# Side-chain swaps in a nanobody against a polyketide cyclase/dehydrase

The target is a polyketide cyclase/dehydrase from Paenibacillaceae, or possibly one domain of that protein. Its site consists of strands and neighbouring loops, where hydrophobic side chains lie among polar and charged ones.

Target sequence: MSTIRKEILIEAPPEQVWDAVSDIGAVHYRLVPGYTENTLVDGYERTLLLPNGGMTREYIVSIDDEERRMAYAVVEGRMPFLHHHASFQVFPHGDNGAKLIWITDFLPTHLAPEIEARIKRGAEVMKETIEAEAKGGVR

Starting nanobody sequence: QVQLQESGGGLVQPGGSLRLSCAASGDVFSIDFMGWYRQSPGKQRELVATITSKGKIYHVYSVKGRFTISRENAKNAWYLQMNSLKPEDTGVYYCHAQLRGYRNSWGQGTQVTVSS

In silico complex, binder last:
């Protein structure tokens, strides 16, 4: 069994980080531009459309504004998951910053090296994208 | 508002083919994605294929190589050619459009049944 926990320090107010994370239809421009080309949403389901013409289908398991926590599960896509569940949770950090905790649980365990690499790159892109939005606002 | 109407469903034997058609009317210039979803018994509606206004095509992995989405902009129509049909392709197929502002429009659904 495998779990990857990633802590992401973001130089933006917690409410702005949460607004970006909880905007489930905006993944492709508010979180990971270039890694996802577009996002389709239908109820609790979202589909991430990928540059290579592939897709990842996800269930949005919960959105909790009070705890600033969102949970999702990949249910179909390129990765051969037997099981997947993940969450984002946002905490205050310092005077004007936030800490974004990204936890990913999955099977089979041999996927761990690839999943960890994807999470590391995704975390870098999310940090840069969210911070840029906070600084520029409408840019 | 956009209205969508599907046609072309039916009963077919395994290995057979069907072609689904979708016609759009109303505010058709607001459509960003044109596509098809399906709902199998006891399951949630899932994306099958979609094509963007710029012509980029996406398919779910289970239908890649068997299903082909296409569009005819002059008619505000798009199509799903389904080949090599399997019993697991059975379900209600919905025409789908995603409009600017992430609003979804749906057809009423057409039944596809793959059975011997």

Numbering runs sequentially along each chain and follows no antibody scheme. The nanobody engages the site through its framework and its binding loops, CDR1, CDR2 and CDR3. Every swap is made in the nanobody, and each variant is built on, and compared with, the best design so far. All structures and effects described here are computed predictions, not measurements.

## 1. Position 32

The first variant has glutamate in place of Asp32, a CDR1 residue with no stable contact to the target. Predicted affinity is essentially unchanged, and the starting design is kept. The glutamate finds no partner either, which probably explains why a longer side chain of the same charge matters so little.

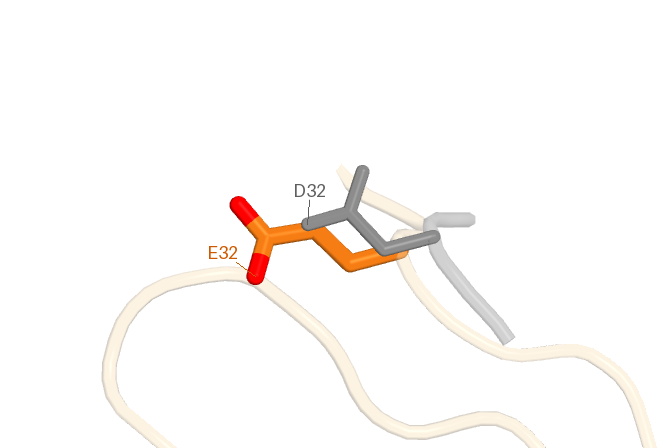
Glutamate in place of Asp32, with no target residue near enough to draw; close-ups show the old side chain in gray, the new in orange and target residues in blue. In every panel, a dashed line is a polar contact in that particular model; the text counts only contacts that most of the models share.

## 2. Positions 33 and 104

This variant combines asparagine in place of Phe33 with tyrosine in place of Asn104. In CDR1, Phe33 rests against the target's Asn38, Leu40 and Leu49; in CDR3, Asn104 hydrogen-bonds to the backbone of target Val41.

The pair is predicted to weaken binding and is dropped. No reliable binding arrangement emerges. Lost hydrophobic cover at 33 or added bulk at 104 could be responsible, and the effects cannot be separated.

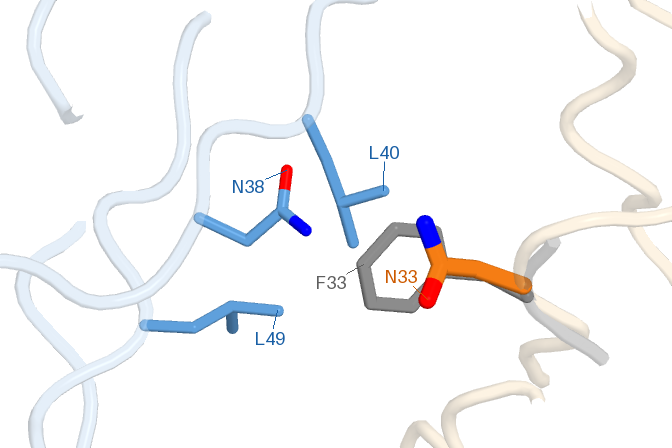
Asparagine in place of Phe33, overlaid on the earlier pose, with target Asn38, Leu40 and Leu49.

## 3. Position 104

Phenylalanine in place of Asn104 changes only the residue that bonds to the target's Val41 backbone. The swap is expected to reduce affinity, so Asn104 stays. The nanobody's placement becomes uncertain, perhaps because a large nonpolar ring fits poorly beside exposed backbone and the target's charged Asp42.

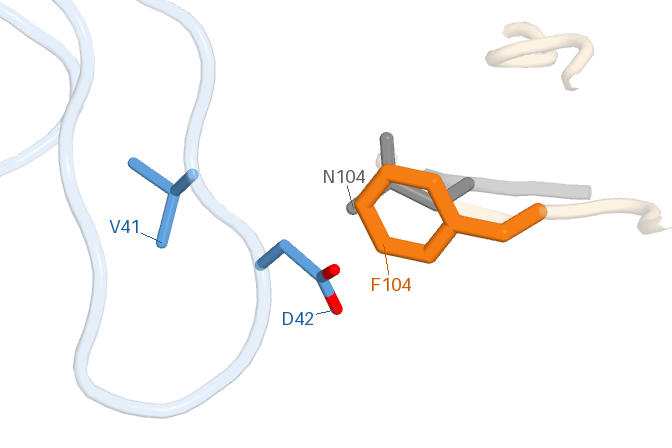
Phenylalanine in place of Asn104, with target Val41 and Asp42.

## 4. Position 98

Aspartate is tried in place of Gln98, a CDR3 residue lying against target Leu40. Binding is predicted to weaken, and the variant is set aside. With no dependable complex to inspect, one can only infer that aspartate covers the leucine less well and brings negative charge to an already acidic site.

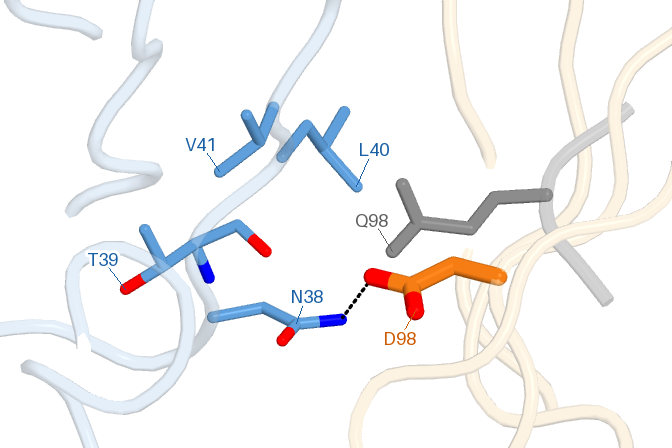
Aspartate in place of Gln98, with target Asn38, Thr39, Leu40 and Val41.

## 5. Position 33

Arginine in place of Phe33 alters the side chain facing the target's Asn38, Leu40 and Leu49. This swap is expected to reduce affinity and is not retained. The complex is poorly defined, plausibly because burying a charged group against leucines costs it favourable contact with water.

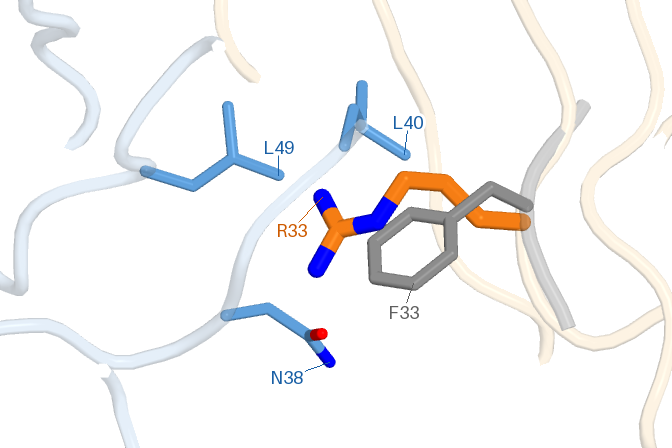
Arginine in place of Phe33, overlaid on the earlier pose, with target Asn38, Leu40 and Leu49.

## 6. Position 50

In CDR2, serine in place of Thr50 removes a methyl group from a residue that contacts target Leu49. The change is predicted to strengthen binding, making this the best design so far.

Ser50 only grazes Leu49. Elsewhere, the nanobody's Gln98 gains a hydrogen bond to target Asn38, while its Phe33 loses contact with target Leu40. The smaller residue may give its neighbours room to settle differently.

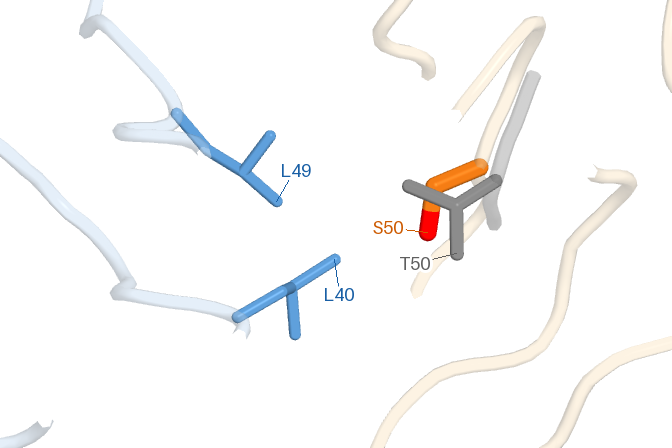
Serine in place of Thr50, with target Leu40 and Leu49.

## 7. Positions 56 and 58

Two CDR2 swaps come together: asparagine in place of Lys56 and leucine in place of Tyr58. Lys56 forms a salt bridge with target Glu37 and a hydrogen bond to the target's Pro51 backbone. Tyr58 also bonds to Glu37 and lies against the target's Leu49 and Gly53.

Together they are expected to reduce affinity sharply, and both are discarded. No convincing pose remains. Disrupting the polar network around Glu37 is a likely cause, though this variant cannot apportion the loss.

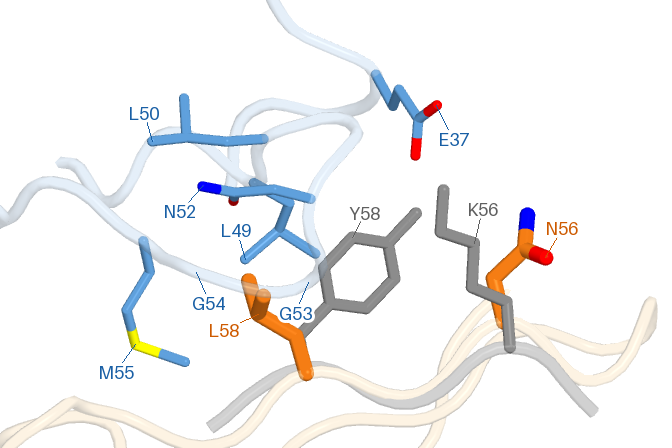
Leucine in place of Tyr58 and asparagine in place of Lys56, overlaid on the earlier pose, with target residues including Glu37, Leu49 and Gly53.

## 8. Position 57

Serine goes in place of Ile57, a CDR2 residue that just brushes target Gly53. The swap is expected to enhance affinity and is carried forward alongside Ser50.

Ser57 touches Gly53 just as lightly. Hydrogen bonds actually disappear, from nanobody Gln44 to target Tyr44 and from nanobody Asn104 to target Val41, so the contacts do not explain the gain.

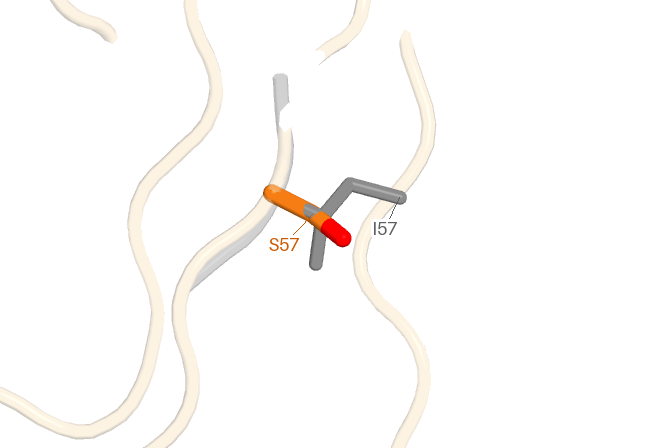
Serine in place of Ile57, with no target residue near enough to draw.

## 9. Position 98

This variant has arginine in place of Gln98, which now bonds to target Asn38 as well as contacting target Leu40. It is predicted to weaken binding greatly, and the best design so far stands. No trustworthy pose results; the longer side chain may be hard to accommodate in this particular design.

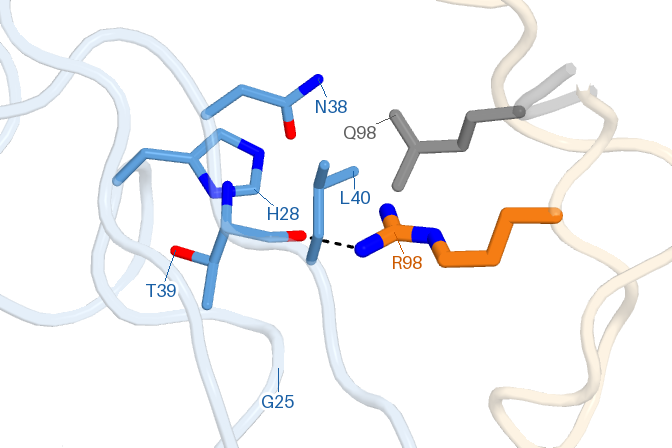
Arginine in place of Gln98, with target residues including Asn38, Thr39 and Leu40.

## 10. Positions 98 and 102

Glycine in place of Gln98 is paired with methionine in place of Tyr102, both in CDR3. Gln98 meets the target's Asn38 and Leu40, while Tyr102 leans on the target's His28 and Tyr29.

A large drop in affinity is expected, and neither swap is kept. The binding arrangement is unresolved. Glycine removes a side chain and may loosen the loop, whereas methionine gives up aromatic contact; either could contribute.

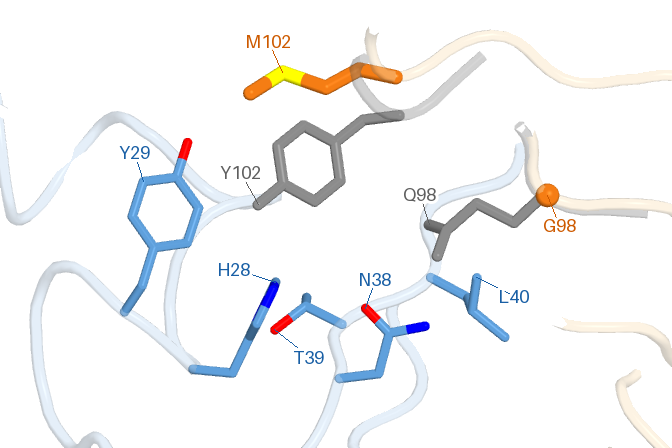
Methionine in place of Tyr102 and glycine in place of Gln98, overlaid on the earlier pose, with target residues including His28, Tyr29, Asn38 and Leu40.

## 11. Position 58

Leucine in place of Tyr58 is now tried alone, at the residue that bonds to target Glu37 and covers the target's Leu49 and Gly53. The swap is predicted to weaken binding severely and is rejected.

It suffices by itself to leave the pose in doubt. Leucine is hydrophobic but lacks both the flat ring and the hydroxyl, suggesting that this spot needs more than nonpolar bulk.

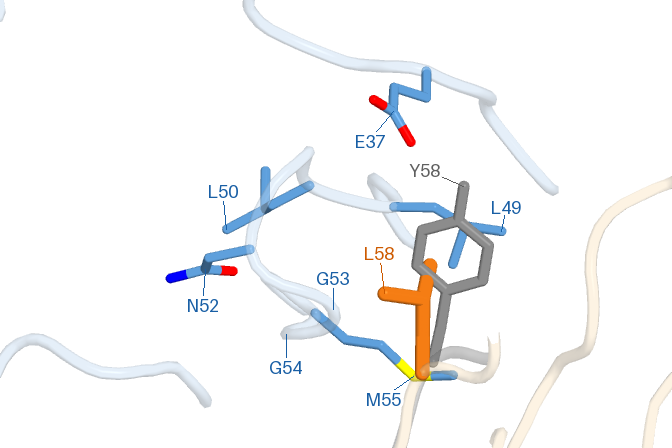
Leucine in place of Tyr58, overlaid on the earlier pose, with target residues including Glu37, Leu49 and Gly53.

## 12. Positions 59 and 98

Phenylalanine in place of His59 accompanies arginine in place of Gln98. His59, in CDR2, makes a backbone-to-backbone hydrogen bond with target Gly53, and Gln98 contacts the target's Asn38 and Leu40. The combination is expected to enhance affinity and becomes the best design so far.

Phe59 preserves the backbone bond. Arg98 keeps the glutamine's contacts and adds a hydrogen bond to the target's Thr39 backbone. Nanobody Asn104 regains its bond to target Val41, while nanobody Tyr102 leaves the target's His28 and Tyr29.

Arginine alone fared badly in this same background, so its effect appears to depend on Phe59. The contacts do not reveal why, and Phe59 is not tested alone.

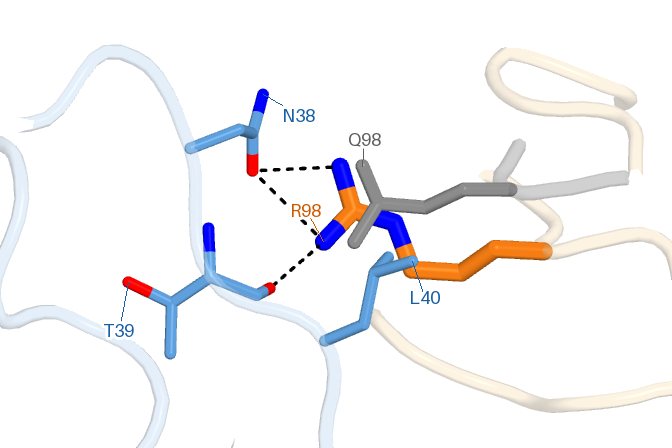
Arginine in place of Gln98, with target Asn38, Thr39 and Leu40.

## 13. Positions 57 and 58

Valine in place of Ser57 is joined by leucine in place of Tyr58. Ser57 skims target Gly53, while Tyr58 bonds to target Glu37 and now contacts the target's Leu49, Gly53 and Met55.

Binding is predicted to weaken greatly, so the variant is dropped. The complex has no well-supported geometry. Given the earlier result for Leu58 alone, losing the tyrosine is the likelier cause, and valine's own effect is unknown.

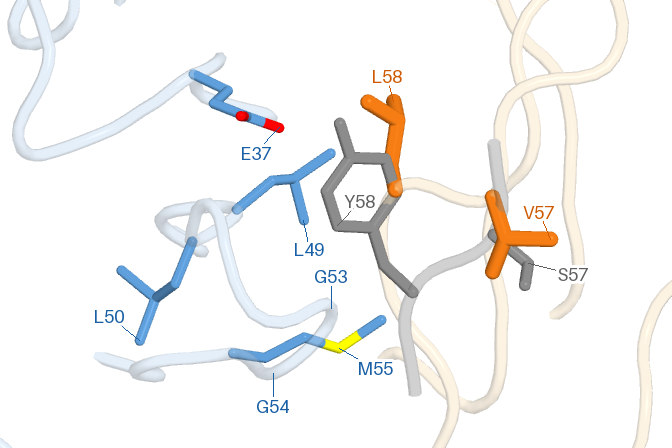
Leucine in place of Tyr58 and valine in place of Ser57, overlaid on the earlier pose, with target residues including Glu37, Leu49, Gly53 and Met55.

## 14. Position 33

Next comes leucine in place of Phe33, whose ring in this design touches the target's Asn38, Leu40 and Leu49. The swap is predicted to strengthen binding and is adopted.

Leu33 contacts only Leu40. The nanobody's His96 now reaches that leucine too, and its Tyr102 returns to target Tyr29, although its Tyr37 and Tyr58 lose contact with the target's Asp42 and Met55, respectively. Unlike asparagine or arginine, leucine keeps the position hydrophobic, and its smaller size may let CDR3 fit more closely.

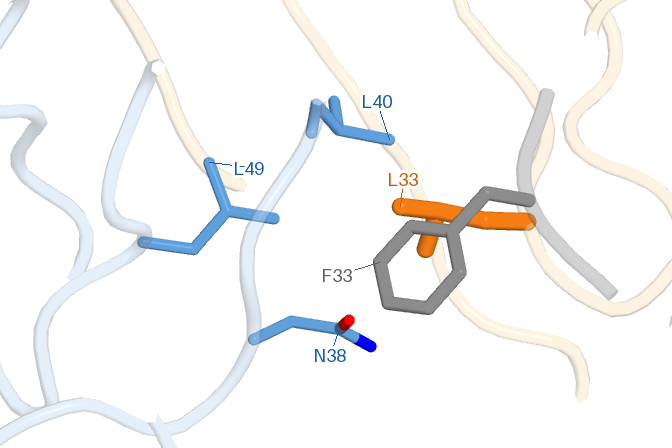
Leucine in place of Phe33, with target Asn38, Leu40 and Leu49.

## 15. Position 59

Proline is put in place of Phe59, whose backbone bonds to that of target Gly53. This is expected to reduce affinity substantially, and Phe59 remains.

A pose is still obtained, but the bond is gone and Pro59 makes only glancing contact with target Met55. Nanobody Glu46 also loses its salt bridge to target Arg57, and new contacts elsewhere evidently fail to compensate. Proline lacks an amide hydrogen and restricts the backbone, which probably disrupts the pairing with Gly53.

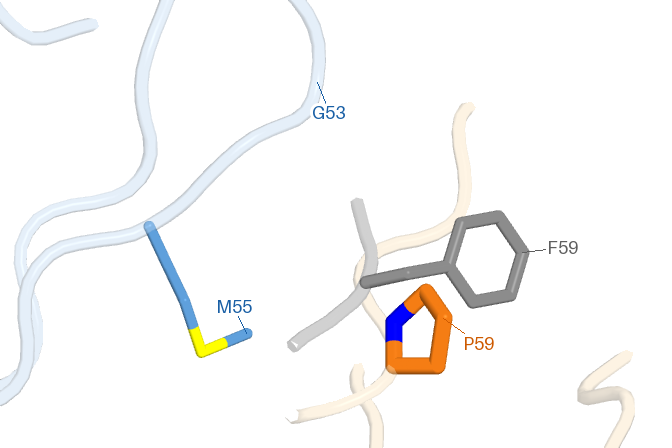
Proline in place of Phe59, with target Gly53 and Met55.

## 16. Positions 33 and 59

This variant has aspartate in place of Leu33, which rests on target Leu40, and leucine in place of Phe59, the backbone partner of target Gly53. The swaps are predicted to weaken binding markedly and are not carried forward.

The nanobody cannot be placed with confidence. A charge against Leu40 is a plausible cause, consistent with the other polar residues tried at 33, but Leu59 may also contribute.

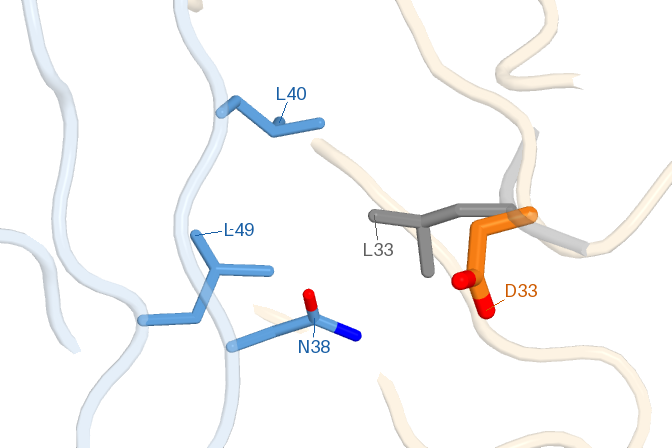
Aspartate in place of Leu33, overlaid on the earlier pose, with target Asn38, Leu40 and Leu49.

## 17. Position 56

Valine in place of Lys56 changes the residue that pairs with target Glu37 and bonds to the target's Pro51 backbone. A steep fall in affinity is expected, so the lysine is kept. No credible pose is found, probably because a short, nonpolar side chain can supply neither interaction.

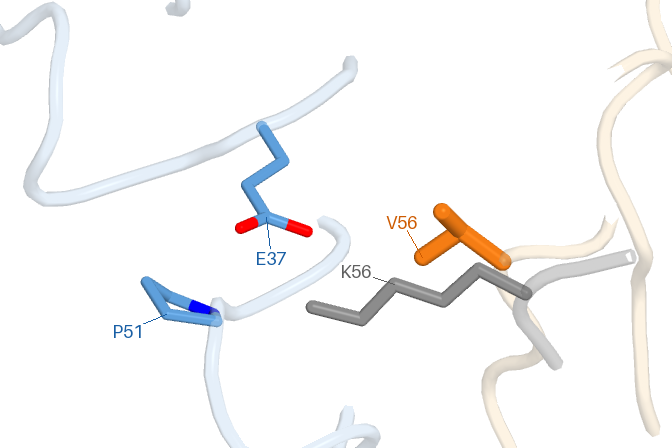
Valine in place of Lys56, overlaid on the earlier pose, with target Glu37 and Pro51.

## The final design and what the target favors

The best design overall is variant 14, which differs from the start by Leu33, Ser50, Ser57, Phe59 and Arg98. It is predicted to bind far more strongly than the starting nanobody, with a confidently modelled interface.

Final nanobody sequence: QVQLQESGGGLVQPGGSLRLSCAASGDVFSIDLMGWYRQSPGKQRELVASITSKGKSYFVYSVKGRFTISRENAKNAWYLQMNSLKPEDTGVYYCHARLRGYRNSWGQGTQVTVSS

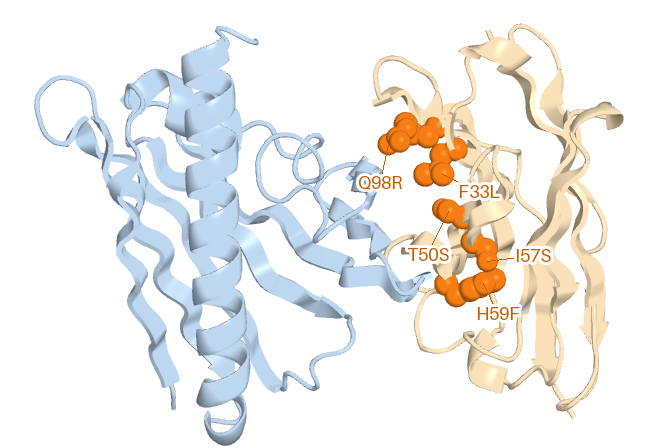
The final complex, with the target in pale blue, the nanobody in pale orange and side chains that differ from the start as orange spheres.

The predictions favor a CDR2 that keeps lysine at 56 and tyrosine at 58, both engaging target Glu37, with the ring lying over target Leu49. Position 59 should allow backbone pairing with target Gly53. Serine is preferred to the original residues at 50 and 57, although the reason at 57 is unclear.

Around target Leu40, the predictions favor a moderately sized hydrophobic residue at nanobody position 33, with leucine ahead of phenylalanine. Position 98 suits a long polar side chain that can lie on Leu40 and bond to target Asn38: glutamine, or arginine when accompanied by Phe59. The framework adds salt bridges from Arg45 to target Asp42 and from Glu46 to target Arg57, plus hydrophobic contact through Leu47, though no variant tests these residues.

The changes to avoid, on the same computed evidence, are polar or charged residues at 33, valine at 56, leucine at 58, proline at 59, aspartate at 98 and aromatic rings at 104.